Reading a nanobody interface on an AraC/XylS-type protein

A proline in a loop lies at the heart of this binding site, with a phenylalanine next door and helices nearby. It belongs to the target, an HTH araC/xylS-type domain-containing protein from Pseudomonadota, and the binder is a nanobody. All structures and binding outcomes here are computed predictions, not measurements.

Target sequence: MRATSMHHHARGQLLGTLSGVATVGTAEGRWVVPATSAVWIPPRHGHEFRSHGTVRCWSVYVAEPLCARFPAEPQVLQMSDLLREAVRTAAGGSRHANAPAKRRLDAVILDEILLLPPMPFALPMPGDPRLARIAGAIILRPGERRRMAEWARFGGISPRTLTRLFPAQTGLTFAAWCRSASILKAMELLANGSSVTATAFDLGYETVSGFIAMFKGSLGVTPAAYRRAQTGG

Starting nanobody: EVQLVESGGGLVQAGGSLRLSCAASGFTFSDFAMGWYRQAPGKQRVVVASILGDGIKFYANSVKGRFTISRDNAKNTVYLQMNSLKPEDTAVYYCARIQFIDDYWPFSWGQGTQVTVSS

Predicted complex (target, then binder):
Amino acid sequence: MRATSMHHHARGQLLGTLSGVATVGTAEGRWVVPATSAVWIPPRHGHEFRSHGTVRCWSVYVAEPLCARFPAEPQVLQMSDLLREAVRTAAGGSRHANAPAKRRLDAVILDEILLLPPMPFALPMPGDPRLARIAGAIILRPGERRRMAEWARFGGISPRTLTRLFPAQTGLTFAAWCRSASILKAMELLANGSSVTATAFDLGYETVSGFIAMFKGSLGVTPAAYRRAQTGG
Amino acid sequence: EVQLVESGGGLVQAGGSLRLSCAASGFTFSDFAMGWYRQAPGKQRVVVASILGDGIKFYANSVKGRFTISRDNAKNTVYLQMNSLKPEDTAVYYCARIQFIDDYWPFSWGQGTQVTVSS
């Protein structure tokens, strides 16, 4: 697990991952940030970062005078293909980009950030260290199926404590939280081109039809339709 | 044609409550996630709360514990119960149908309803 301590700076920051999953914490809350999303952090706003396994992270810093149009509080935004590729290019080391070419790339990145739609939901992280340990393990391996009692033992708490505290701290029952984590991972896998079948089994479903029912029940679209929309069709 | 009609906005004193409603038509309501968004003057529209097709609810941290999203699939209506209102909750509130398959995740939006919280 990798982490940065709570800190702040004058520039605004958009933080995301190229691969893997991270948690971003602020005074307002904690969010899971998969590769399909990014977190906007306003100027001078305290934040911390924690990775779940191997991750490749990126940040874009925005000069404070330019932040007036951005949200005044932290916000999870939907990652776009254009932004992802522009950030990947900028982070990959310039092959001798001259200053005007670099400024044009930075301008594209800034314009795109202003157009990112807000994510309709974000997966909340619990604050209690024992619950955070359980949540972090699930995020790392969302296809690993364990019974409630086994997860409670892993976290060093009773099943009653897990079922009481998890909703109190996240607003979701443990089961609903786990399903939401699977949905976010499914969206990531499908957007990266994984087949519906491979995605279903990577997430621990016994049948593809069971996975399809879960995904469609939550998002209102089949995994196949989602995959097509995300990979160009 | 998709239509989303918000109601229930108004002027309220800090600490007060309002209940917003959104009547939906033109689509199979129970198949879609729904959301409430708000836009303060001069700011970008941000998510307040969402409810997935299976009933799972999410909230912005600034409203957690004060606001409750709910839906009635029989009435094709989504609600936002807003308690303990603060002046910073002042905004135009929009109902949205959330579609995960359209380019740029376009939302179908209502016209919005103004909420003004006086100090």

Numbering runs sequentially along each chain, without an antibody scheme. The proline is target Pro120, which meets Ser50 from the binder's CDR2 loop and Ile98, Phe100 and Trp105 from CDR3. Each round changes the best design so far, called the reference, and is compared with it.

Q: How would Ile56Asn + Ile98Leu + Tyr104Met change the binder's engagement with the target?

A: It greatly weakens predicted engagement. In the reference, binder Ile56 rests on target Ala176, Ile98 meets target Pro120, and Tyr104 grazes target Pro117. The variant cannot be placed reliably, and no single change can be blamed.

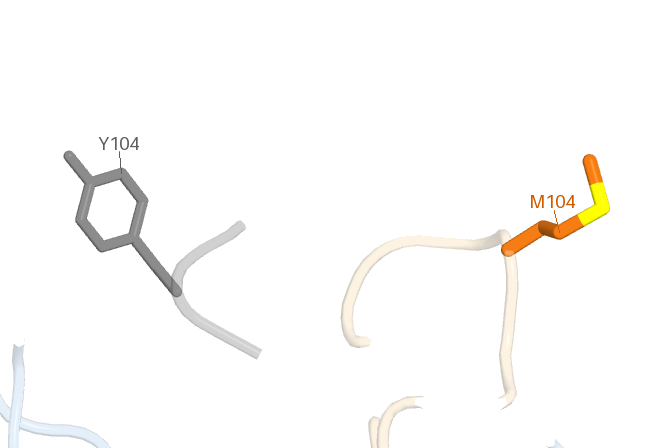
Tyr104Met laid onto the reference pose, old side chain gray and new orange, with no target residue (blue in other close-ups) near enough to draw. Each close-up shows one of several predicted models, with close polar atoms joined by dashes; the discussion ignores those that don't recur across predictions.

Q: Would Leu52Val help or hurt the interaction with the target?

A: Hurt, and badly, according to the prediction. Leu52 in CDR2 lies against target Phe121 and Ser218. The variant's position is uncertain, but the shorter valine plausibly fails to fill that space.

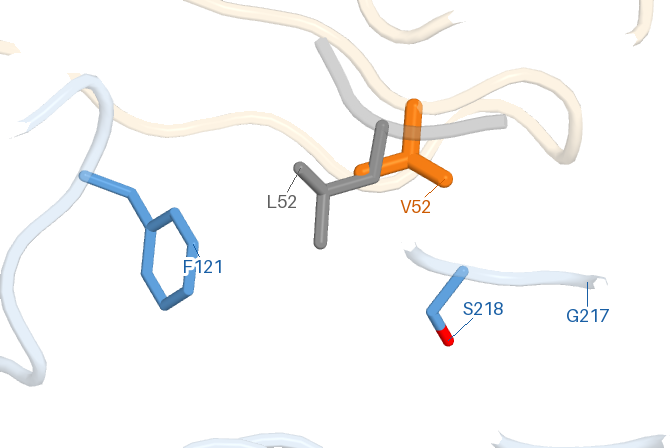
Leu52Val laid onto the reference pose, with target Phe121, Gly217 and Ser218.

Q: Does Gly53His + Trp105Leu make the binder–target association less stable?

A: Yes, the modelled association becomes far less stable. Gly53 in CDR2 hydrogen-bonds backbone to backbone with target Ser218, while binder Trp105 covers target Gln78, Met119, Pro120 and Met187. No dependable structure emerges, so crowding by histidine and loss of the aromatic surface both remain possible causes.

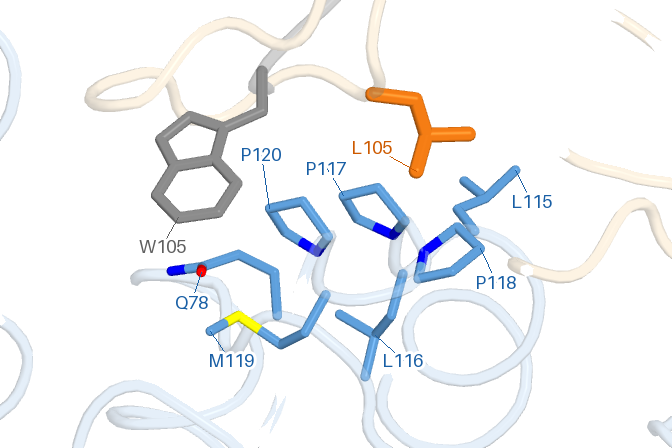
Trp105Leu laid onto the reference pose, with target Gln78 and Leu115 through Pro120.

Q: How does Ile98Met change binding to the target?

A: It erodes predicted binding. The binder's branched isoleucine leans on target Pro120, and a more flexible methionine may support that ring less well. The variant's placement is too uncertain to confirm this.

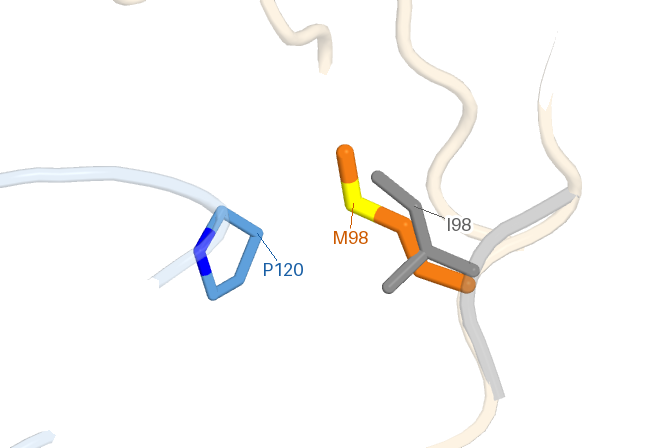
Ile98Met beside target Pro120.

Q: Consider Ser50Asp. Does it raise, lower, or preserve binding to the target?

A: It sharply lowers computed binding. Binder Ser50 hydrogen-bonds to the backbone of target Pro120. The variant has no trustworthy pose, perhaps because aspartate cannot donate that bond and brings a charge into largely nonpolar surroundings.

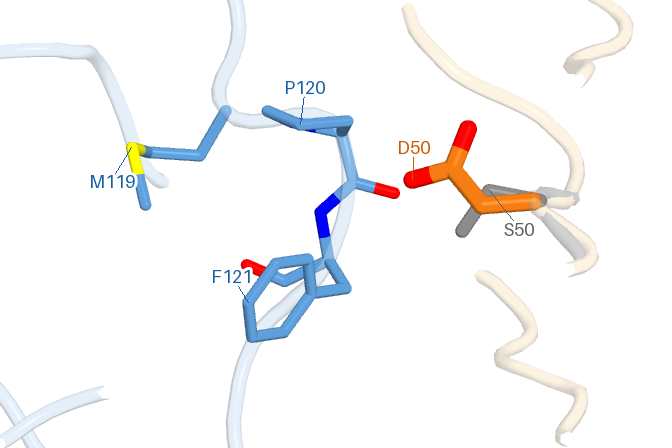
Ser50Asp laid onto the reference pose, with target Met119, Pro120 and Phe121.

Q: How would Asp54Leu change the binder's engagement with the target?

A: It strengthens predicted engagement, and the variant becomes the reference. Asp54 in CDR2 forms a salt bridge with target Arg179 and a hydrogen bond to target Ser218. Leucine gives these up, keeps the backbone bond to target Gly217, and settles against Gly217 and Ser218. The polar contacts may not repay the cost of stripping water from aspartate.

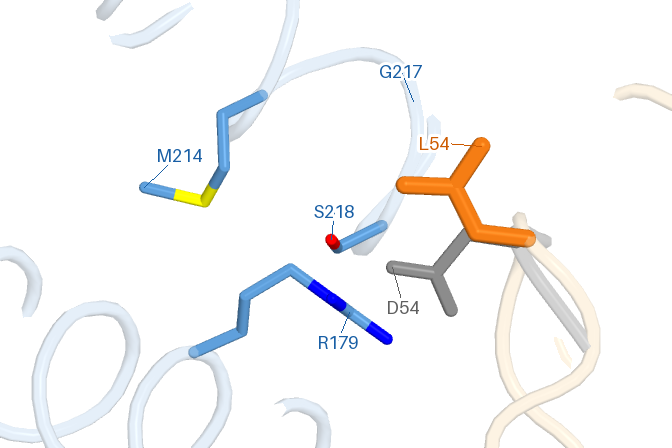
Asp54Leu with target Arg179, Met214, Gly217 and Ser218.

Q: Would Asp102Gly + Tyr104Arg + Trp105Phe help or hurt the interaction?

A: Help, the prediction says, and all three CDR3 changes carry forward. In the current reference, binder Tyr104 touches target Ser80 and Pro117 and hydrogen-bonds to target Glu112. Arginine stays against Pro117, forms a salt bridge with Glu112 and bonds to the backbone of target Leu115. Binder Phe105 keeps tryptophan's partners and adds target Tyr226, while Gly102 retains a backbone bond to target Gln230.

Elsewhere, binder Leu54 loses its backbone bond, Phe100 leaves target Met187, and binder Asp103 ends up near the like-charged target Asp81. The new salt bridge may outweigh these costs, but its contribution is not isolated.

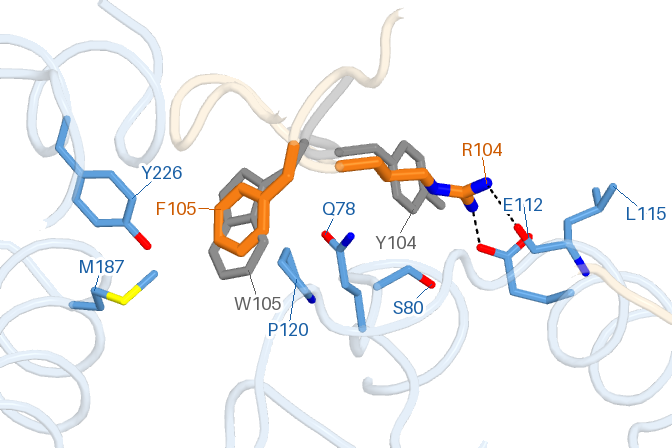
Trp105Phe and Tyr104Arg with target Gln78, Glu112, Leu115, Pro120, Met187 and Tyr226.

Q: Does Phe58Asp + Arg104Val make the association less stable?

A: Yes, it is predicted to be much less stable. Phe58 in CDR2 spreads across target Phe121, Ala122, Pro124 and Leu172, whereas aspartate only touches Phe121 and bonds to the Ala122 backbone. Binder Val104 meets target Ser80 and Pro117 but cannot pair with Glu112, and a salt bridge from framework Arg38 to target Glu73 also disappears. Lost packing and lost charge pairing could both contribute.

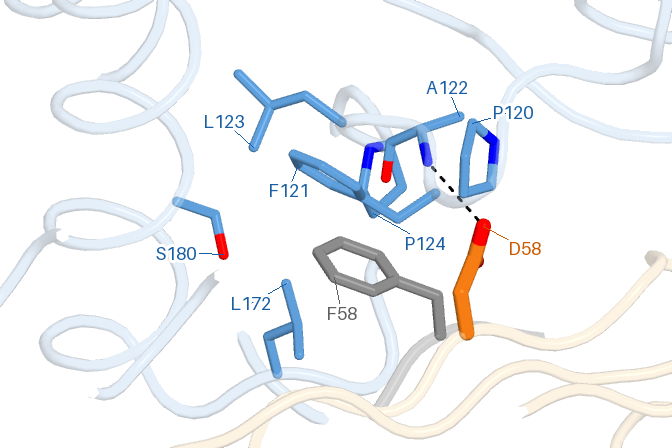
Phe58Asp with target Pro120 through Pro124, Leu172 and Ser180.

Q: Briefly, how does Ile56Tyr change binding to the target?

A: It erodes modelled binding. Ile56 in CDR2 now only brushes target Leu172, Arg179 and Ser180. Tyrosine presses against target Ala176, Arg179 and Ile183 and hydrogen-bonds to Arg179. These richer contacts do not explain the decline.

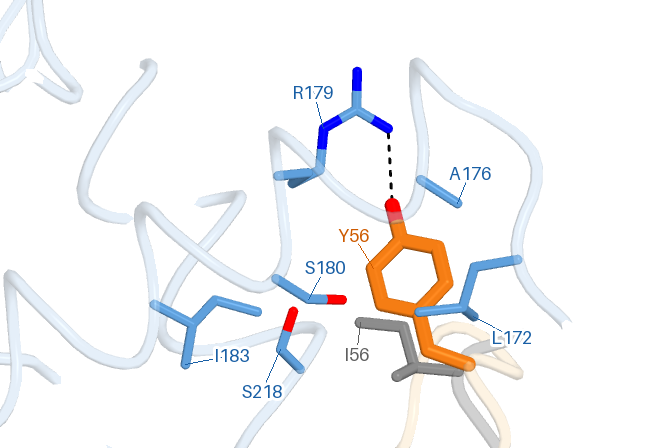
Ile56Tyr with target Leu172, Ala176, Arg179, Ser180 and Ile183.

Q: Consider Ile56Trp + Arg104Val + Phe105Lys. Does it raise, lower, or preserve binding?

A: It lowers expected binding by a wide margin. In the binder, tryptophan adds bulk at a lightly touching position, valine removes the partner of target Glu112, and lysine puts a charge where a ring covers target Pro120 and Met187. Any of these could matter, and there is no reliable structure to consult.

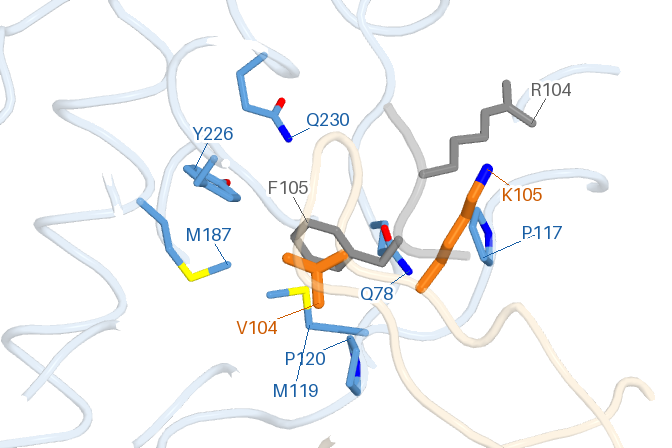
Arg104Val and Phe105Lys laid onto the reference pose, with target Gln78, Pro117, Pro120, Met187 and Tyr226.

Q: How would Ser50Gln + Asp103Leu change the binder's engagement?

A: It greatly weakens computed engagement. Binder Gln50 extends serine's hydrogen bonding along the target backbone from Met119 to Phe121, and Leu103 trades proximity to target Asp81 for contact with target Gln230. However, framework Arg38, Lys43 and Gln44 lose their bonds to target Glu73, Ala68 and Arg69, respectively. The larger glutamine may shift the whole nanobody, though leucine could share the blame.

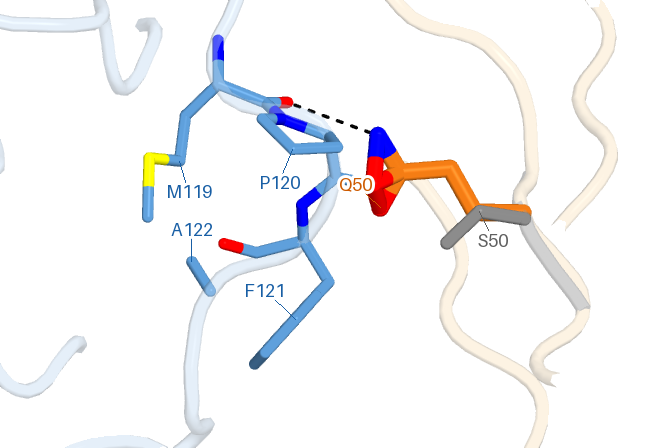
Ser50Gln with target Met119 through Ala122.

Q: Would Leu54Glu + Ile56Leu help or hurt the interaction?

A: Help, as modelled, and both CDR2 changes join the reference. Binder Glu54 keeps leucine's contact with target Gly217 but not Ser218, and forms no salt bridge. Leu56 sits against target Ala176, where isoleucine only skims the surface nearby. A better fit at binder position 56 is plausible, but neither change is tested alone.

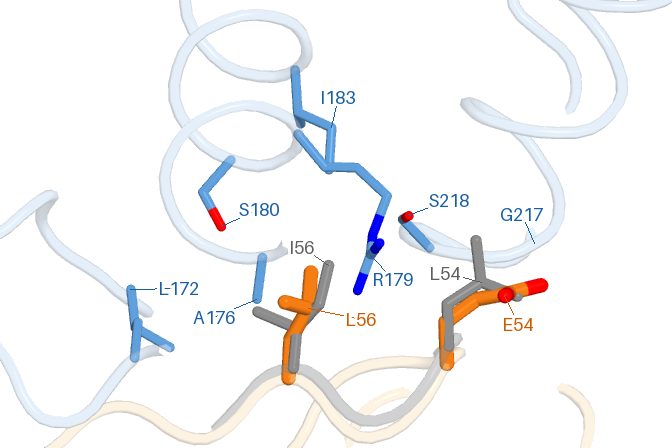
Ile56Leu and Leu54Glu with target Ala176, Arg179, Gly217 and Ser218.

Q: Does Gly53Thr + Phe100Asn make the association less stable?

A: Yes, predicted stability falls steeply. Phe100 in CDR3 nestles among target Pro120, Phe121 and Leu219, a greasy patch that probably suits asparagine poorly. Threonine may also disturb the backbone bond from binder Gly53 to target Ser218. The variant finds no convincing placement, and the two effects cannot be separated.

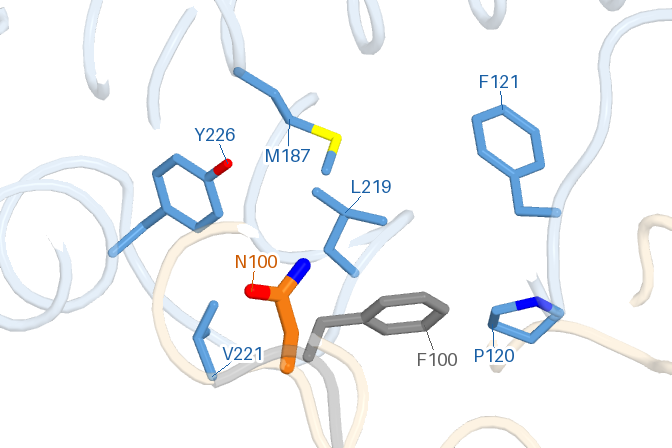
Phe100Asn with target Pro120, Phe121, Met187, Leu219, Val221 and Tyr226.

Q: In short, how does Gly53Tyr + Arg104Met change binding?

A: It severely erodes predicted binding. Binder Tyr53 lies against target Gly217, Leu219 and Gly220 but lacks glycine's backbone bond to Ser218. Met104 touches target Ser80 and Pro117, without arginine's bonds to Glu112 and Leu115. At both sites packing replaces polar bonds, apparently a poor exchange overall.

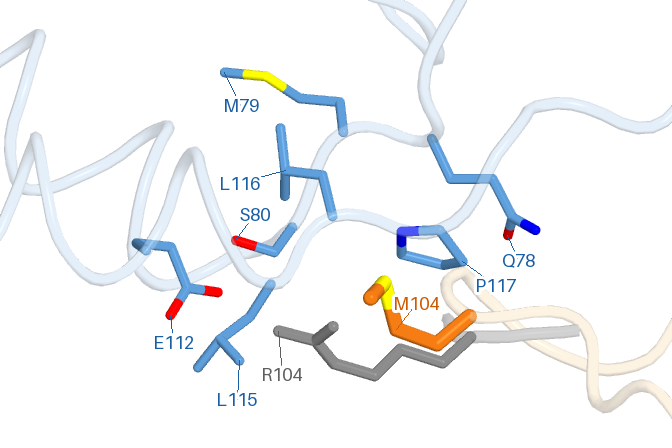
Arg104Met with target Ser80, Glu112, Leu115 and Pro117.

Q: Consider Leu52Pro + Gly102Tyr. Does it raise, lower, or preserve binding?

A: It lowers modelled binding drastically. In the reference, binder Leu52 contacts target Phe121, and the Gly102 backbone bonds to target Gln230. Proline could distort CDR2 and tyrosine could crowd CDR3, but the variant's pose is too doubtful to tell.

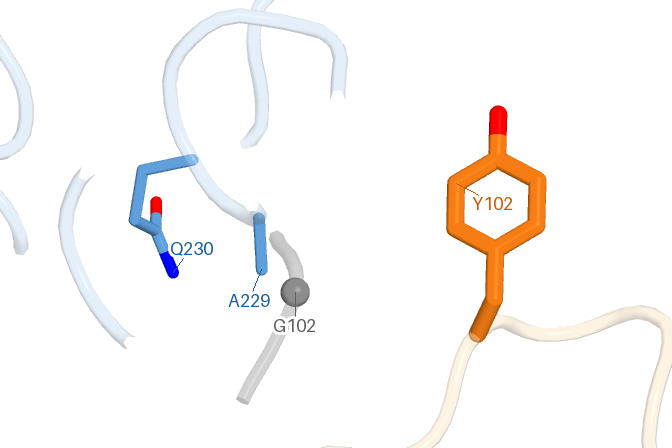
Gly102Tyr laid onto the reference pose, with target Ala229 and Gln230.

Q: How would Asp103Gln change the binder's engagement?

A: It leaves predicted engagement about the same, so the reference keeps Asp103. Glutamine at this CDR3 position replaces a like-charge encounter with target Asp81 by a hydrogen bond to it. The flat result suggests that the repulsion costs little.

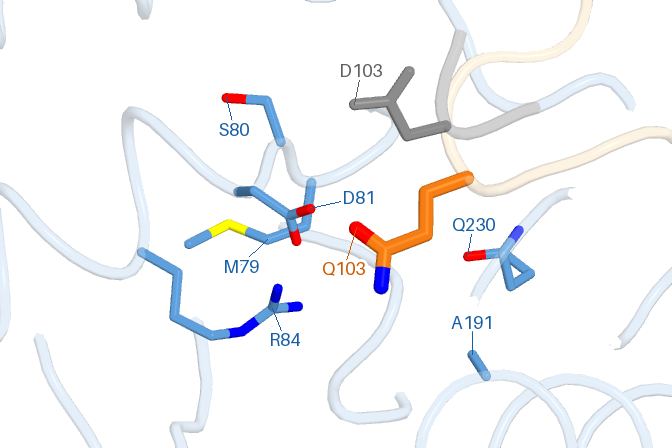
Asp103Gln with target Ser80, Asp81, Arg84 and Gln230.

The best design of the series carries Asp54Glu + Ile56Leu + Asp102Gly + Tyr104Arg + Trp105Phe. Its predicted binding ranks far above the start, and its interface is modelled with confidence.

Final nanobody: EVQLVESGGGLVQAGGSLRLSCAASGFTFSDFAMGWYRQAPGKQRVVVASILGEGLKFYANSVKGRFTISRDNAKNTVYLQMNSLKPEDTAVYYCARIQFIGDRFPFSWGQGTQVTVSS

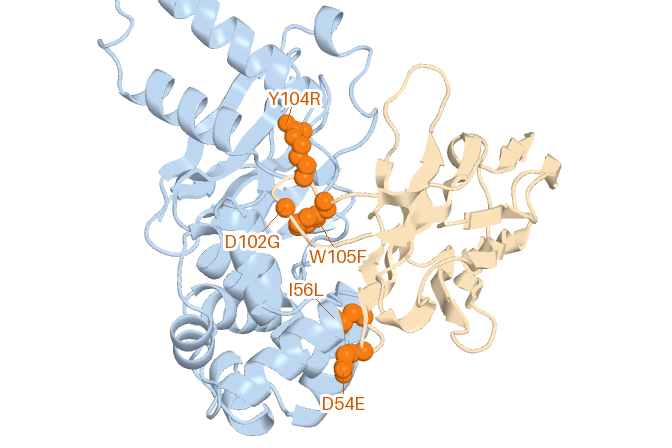
The whole final complex, target pale blue and binder pale orange, with side chains that differ from the start as orange spheres.

So what does this target want from a binder? The predictions favor a hydrophobic grip on target Pro120 and Phe121, supplied by binder Leu52, Ile98 and aromatic rings at 58, 100 and 105, with a small hydrogen-bond donor at 50. Single changes support Ser50, Leu52 and Ile98 directly, while the case for the rings rests on combined changes.

Around that core, the favored designs keep binder Gly53 bonded to the backbone of target Ser218, offer Arg104 to target Glu112, and preserve the framework's polar contacts with target Ala68, Arg69 and Glu73. A medium aliphatic side chain appears to suit binder position 56. Binder positions 54 and 103 look more permissive: leucine and glutamate both occur in improved designs at the former, and aspartate and glutamine fare alike at the latter.

The predictions argue against charged or polar replacements for the binder's core rings, anything larger than glycine at 53, aromatics at 56 and aliphatic substitutes for Arg104, although most of these appear only alongside other changes. They also warn against choosing by contacts alone, since a side chain can touch more of the target and still lower predicted binding.